Student: The target is a transglycosylase SLT domain-containing protein from Rhodobacterales.

Its sequence is: MGRRLAVLSLLALGACGGSSSVSQPKGLRSNGLYPNETPRLRQQINSWARHYDVPPTLVQRVVLRESQHRPGARNGPYYGLMQIAPQTARTMGHRGPASNLLDADTNLRYGVKYLRGAWLVAEGDADAAIGWYSRGYYYEAKRKGLLKVTGLRS

The starting minibinder is: MSLKVKVLRFKDEDGFEFYLIAEIDDDGEIVSLFAFDPKHKRQIPVNFIGDLTEEEIERLEEALKKKDVDEVRKLREEARKRLESQ

Tutor: All structures and effects on binding here are computed, not measured, and rest on how a structure prediction model scores the interface.

Student: What does E61L do in the binder's first helix?

Tutor: It is predicted to be very damaging. E61 hydrogen-bonds to target Y139, which leucine cannot do, and the variant has no reliably placed complex. A polar partner for that tyrosine may matter.

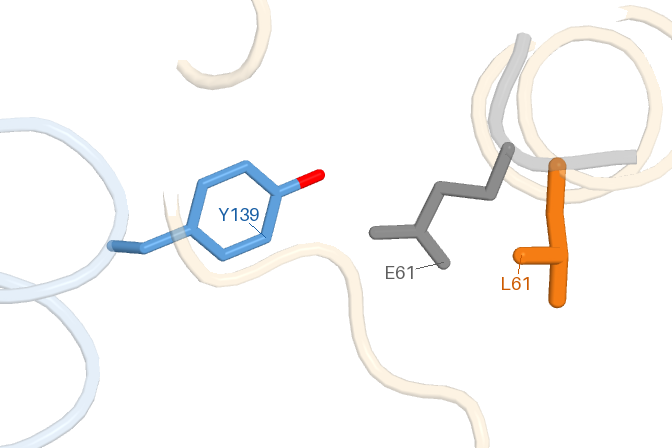
E61L is overlaid on the earlier pose near target Y139, with the old side chain gray, the new one orange and target residues blue. Only one of the repeated predictions is pictured each time, with dashes for its possible hydrogen bonds; the discussion ignores those that don't recur across predictions.

Student: And R42I/N47Y/R80Q?

Tutor: It is far inferior by the score, with no convincing binding mode. Isoleucine cannot keep R42's salt bridge to target E66, and tyrosine adds bulk where N47 hydrogen-bonds to target Y114. R80Q removes a positive charge near target R90, but any benefit is hidden in the combination.

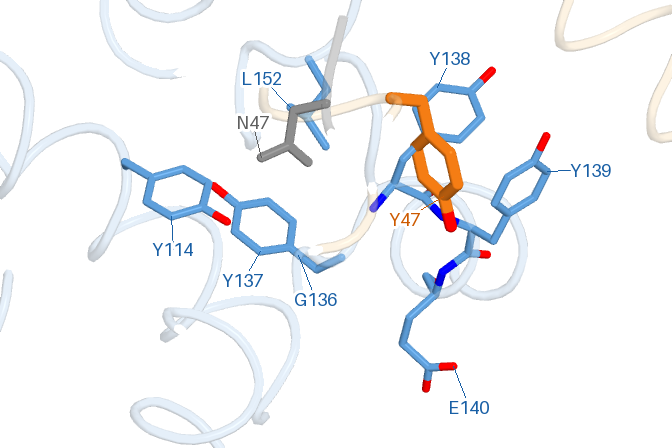
N47Y is overlaid on the earlier pose among target Y114, Y138, Y139 and L152.

Student: How does E61S fare?

Tutor: It is predicted to bind much more weakly. Serine makes no stable target contact, probably because it is too short to reach target Y139. Hydrogen bonds also disappear from binder S32 to target R135, and from binder L83 and Q86 to target R95.

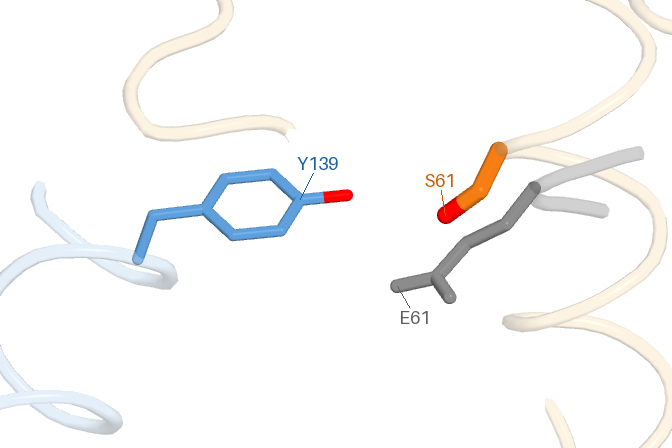
E61S is shown beside target Y139.

Student: What about E54A/R80L/E84L, in the helices?

Tutor: This is predicted to be severely damaging, and the binder's placement becomes uncertain. E54 and E84 form salt bridges with target R153 and R90 respectively, while R80 rests against that same R90. Nonpolar replacements plausibly suit these arginines poorly, though no single mutation can be blamed.

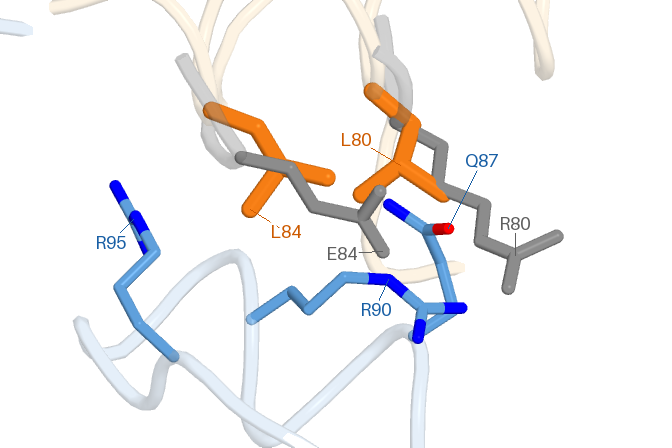
R80L/E84L is overlaid on the earlier pose near target Q87, R90 and R95.

Student: What happens with P45L?

Tutor: The variant is much inferior by the score and lacks a dependable pose. P45 lies against target Y114 in the loop after strand 4. Proline restricts the backbone, so leucine may loosen that loop or fit the space badly.

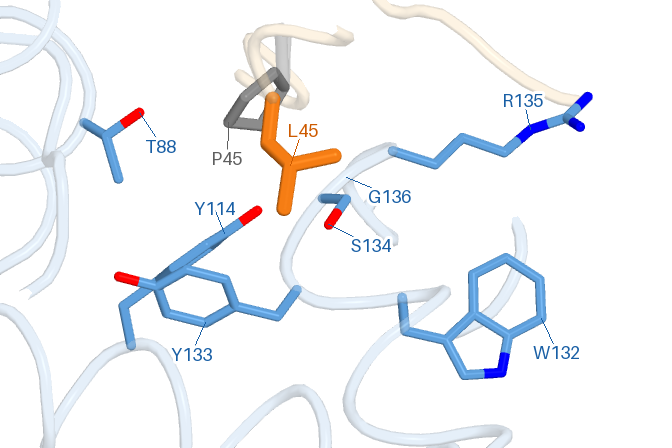
P45L is overlaid on the earlier pose among target T88, Y114 and Y133.

Student: And its neighbor, I44H?

Tutor: It is predicted to bind more tightly and becomes the current lead. Isoleucine in strand 4 simply packs against target Y78. Histidine keeps that packing and adds a hydrogen bond to the tyrosine, while its backbone pairs with that of target S134. A polar ring seems well suited here. Elsewhere, binder F16 gains contact with target G76, and binder N47 trades packing against target L152 for T88.

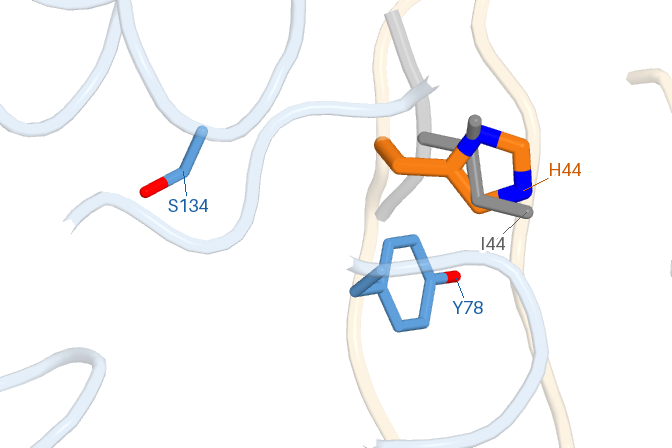
I44H is shown with target Y78 and S134.

Student: On that background, what does F16N/E23R/D37P do?

Tutor: It is predicted to be highly damaging, leaving no credible complex. F16N removes the ring lying on target G76 and P77. E23R turns an attraction to target R135 into a likely repulsion, and D37P replaces a hydrogen-bonding partner of target Y78 with a residue that can distort strands. Any of these could contribute.

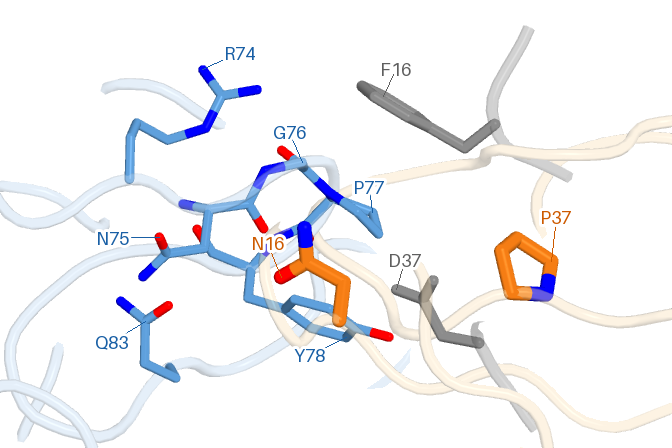
F16N/D37P is overlaid on the earlier pose near target G76, P77 and Y78.

Student: How about F34L/I49T/E54V?

Tutor: It is far inferior by the score, and its docking is unreliable. In the current lead, F34 lies against target R135, I49 meets target Y138 and Y139, and E54 pairs with target R153. The mutations shrink hydrophobic side chains and remove a charge together, so their costs cannot be separated.

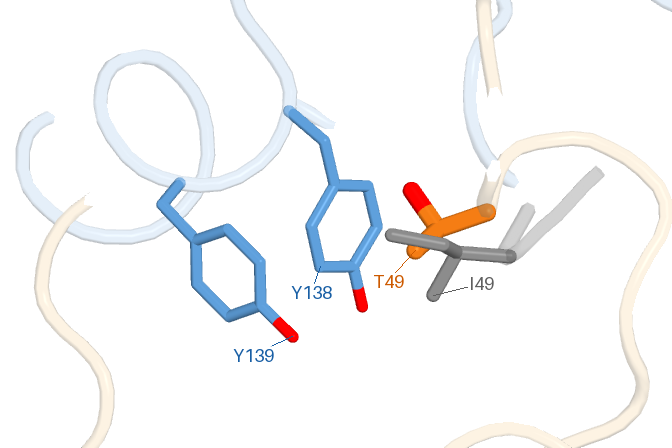
I49T is shown with target Y138 and Y139.

Student: What does E61Y give?

Tutor: This variant is predicted to bind far more weakly, with no trustworthy arrangement on the target. Tyrosine could in principle stack with or hydrogen-bond to target Y139, but it apparently cannot stand in for glutamate's shape and charge.

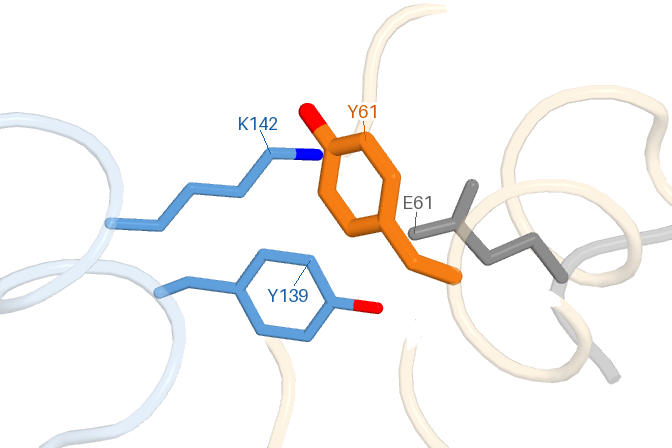
E61Y is overlaid on the earlier pose beside target Y139 and K142.

Student: And S32E, in strand 3?

Tutor: It is predicted to be tolerated, scoring about the same. Serine's hydrogen bond to target R135 gives way to a salt bridge with target R143, which also bonds to the backbone of binder V31. The exchange appears even, and it is not carried forward.

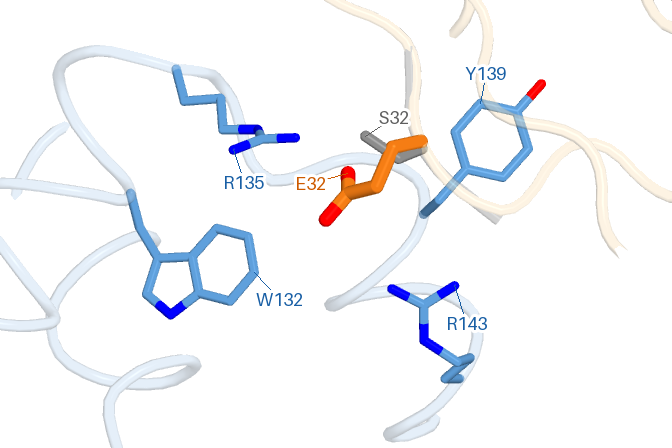
S32E is shown with target R135, Y139 and R143.

Student: What about R9P, in strand 1?

Tutor: It is essentially unchanged by the score and is not kept. Neither residue has a lasting contact with the target, although binder R42 loses its packing against target Y78. Proline often disrupts strands, but no clear penalty shows in this interface prediction.

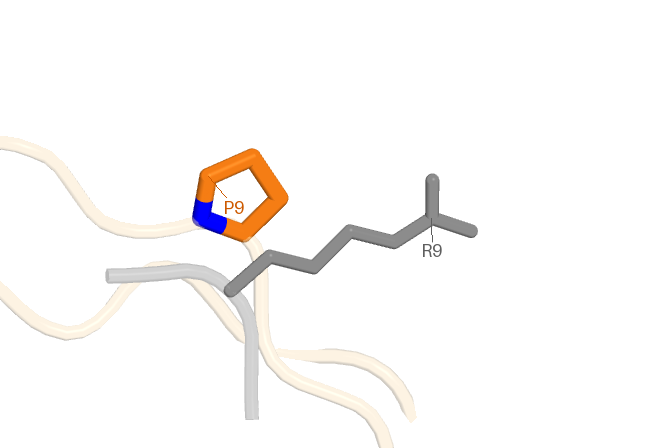
R9P is shown with no target residue close enough to draw.

Student: How does F16Y/F34Y/E54Y compare?

Tutor: It is predicted to be strongly damaging, and no clear pose emerges. The rings against target P77 and R135 each gain a hydroxyl, which needs room and a polar partner. E54Y also removes the charge that pairs with target R153. Which matters most is unresolved.

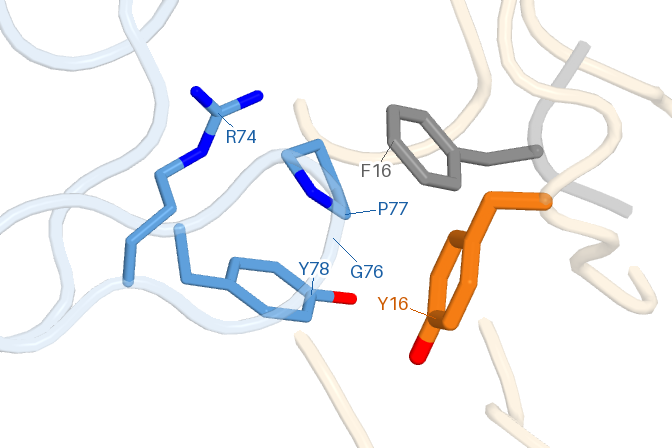
F16Y is shown with target R74, G76, P77 and Y78.

Student: And E61A?

Tutor: By the score it is greatly inferior, without a settled binding mode. Alanine offers no side-chain hydrogen bond to target Y139. Since leucine, serine and tyrosine also fare badly, the position seems to need glutamate's combination of reach and a carboxylate.

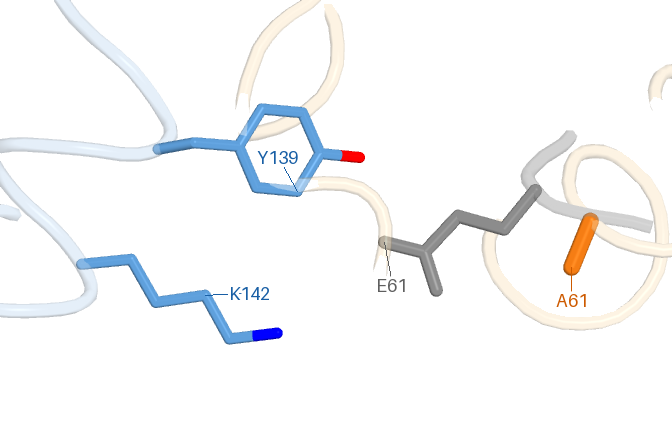
E61A is overlaid on the earlier pose beside target Y139 and K142.

Student: What is the outcome for F16M/L33I/N47S?

Tutor: It is predicted to bind more weakly. M16 still touches target P77 but loses G76, while I33 stays against target Y139. S47 gives up target Y114 and forms hydrogen bonds with target Q87, T88 and T91. Binder I57 also gains contact with target Y138. The losses may outweigh these gains, but no mutation is isolated.

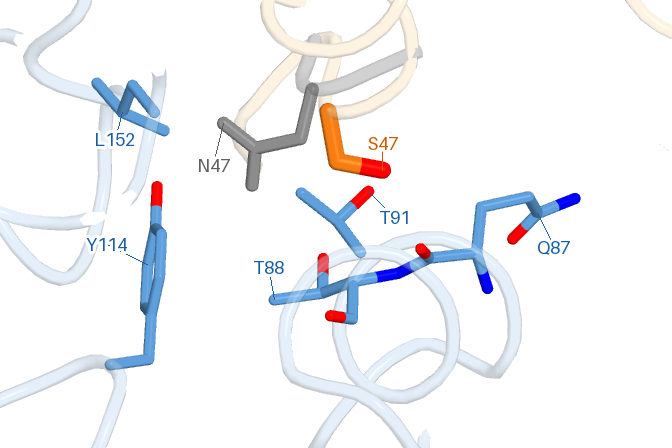
N47S is shown with target Q87, T88, T91 and Y114.

Student: And for I24V/N47T/K67G?

Tutor: It is predicted to be advantageous, and these mutations join I44H in the current lead. T47 loses asparagine's hydrogen bond to target Y114 but still packs there, perhaps through the methyl group serine lacks. It keeps its contacts with target T88 and adds a backbone hydrogen bond to target T91. Binder H40, Q43 and H44 gain packing against target Y78, S134 and P77 respectively.

Positions 24, in strand 2, and 67, in a loop, have no persistent target contact before or after. They could still act through the fold, so N47T cannot take sole credit.

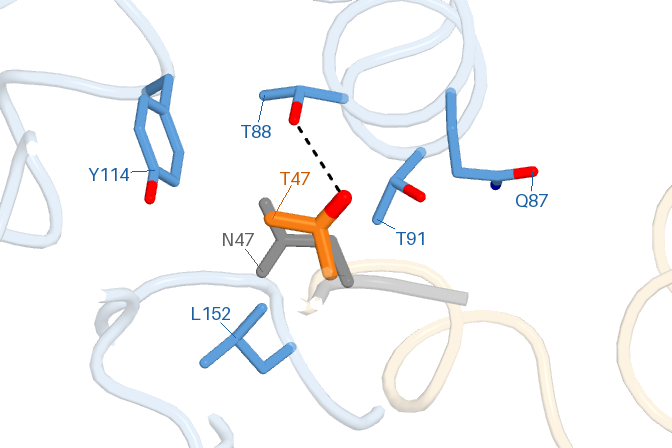
N47T is shown with target Q87, T88, T91 and Y114.

Student: What does E23K/D37G/R76Q do?

Tutor: It is far inferior by the score and cannot be placed with confidence. E23K puts a positive charge by target R135, and D37G removes the side chain that bonds to target Y78. R76Q might ease repulsion from target R90, but it also alters a residue resting on target Q87.

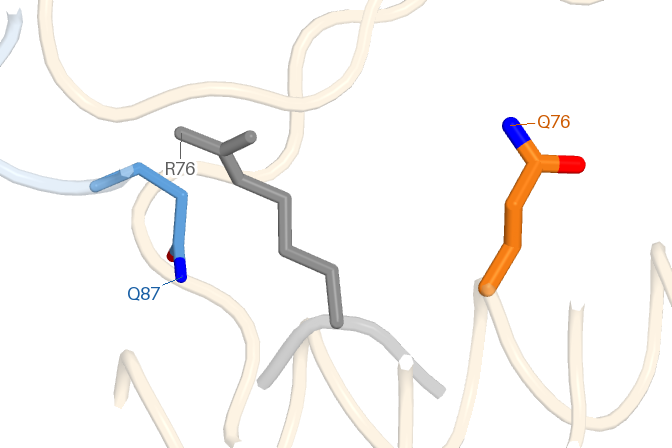
R76Q is overlaid on the earlier pose beside target Q87.

Student: How about R80P?

Tutor: It is predicted to bind more weakly. R80 in the second helix packs against target R90, whereas proline makes no stable contact and may bend the helix. Binder H44 and T47 gain hydrogen bonds to the target backbone, but packing is lost around target P77 and Y78, suggesting a wider shift.

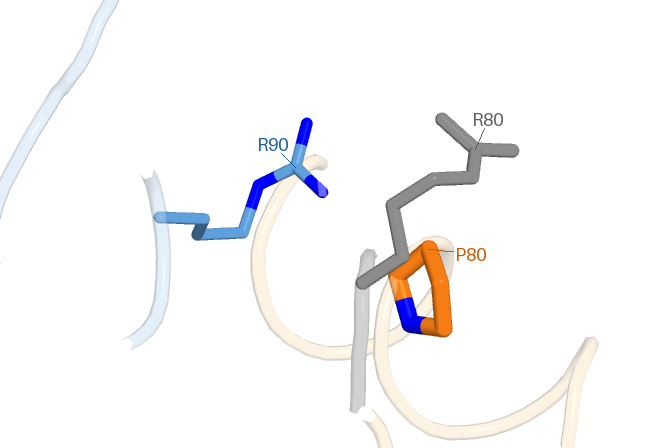
R80P is shown beside target R90.

Student: And D37E?

Tutor: It is predicted to be very damaging. D37 in strand 3 both hydrogen-bonds to and packs against target Y78, while glutamate only grazes target N75. Binder H40 and R42 also lose their packing against that tyrosine, and binder Q43 loses target S134. The charge is unchanged, so the extra length is the likely problem.

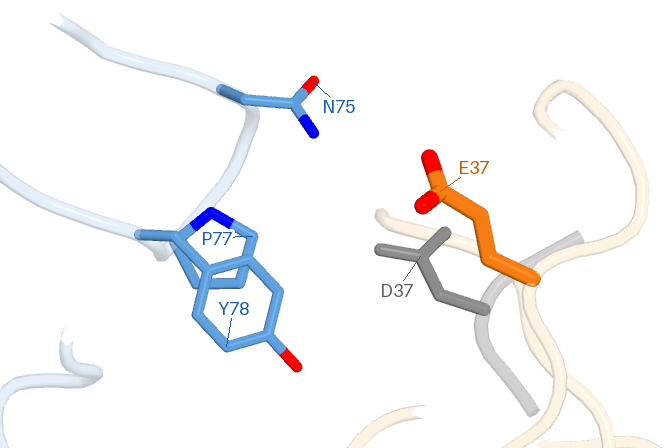
D37E is shown with target N75, P77 and Y78.

Student: Which design is best overall?

Tutor: The one carrying I24V/I44H/N47T/K67G, which is superior to the start by the score and has a confidently predicted interface.

Its sequence is: MSLKVKVLRFKDEDGFEFYLIAEVDDDGEIVSLFAFDPKHKRQHPVTFIGDLTEEEIERLEEALKKGDVDEVRKLREEARKRLESQ

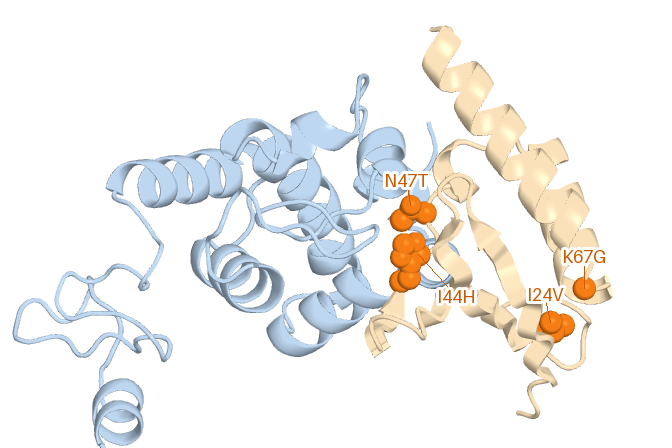
The final complex has the target in pale blue and the binder in pale orange, with side chains that differ from the start as orange spheres.

Student: What does this target want from a binder?

Tutor: The predictions favor polar side chains of precise length and shape at the target's tyrosines: binder D37 and H44 at Y78, and binder E61 at Y139. They also favor binder P45 against target Y114.

Evidence from combined mutations is less direct. It supports T47 between target T88 and Y114, and hydrophobic packing by binder F16, F34 and I49. It also supports complementary charges, with binder E23, E54 and R42 facing target R135, R153 and E66 respectively.

The predictions argue against replacing binder E61 or P45, lengthening D37, putting proline at helical position 80, or removing or reversing those paired charges.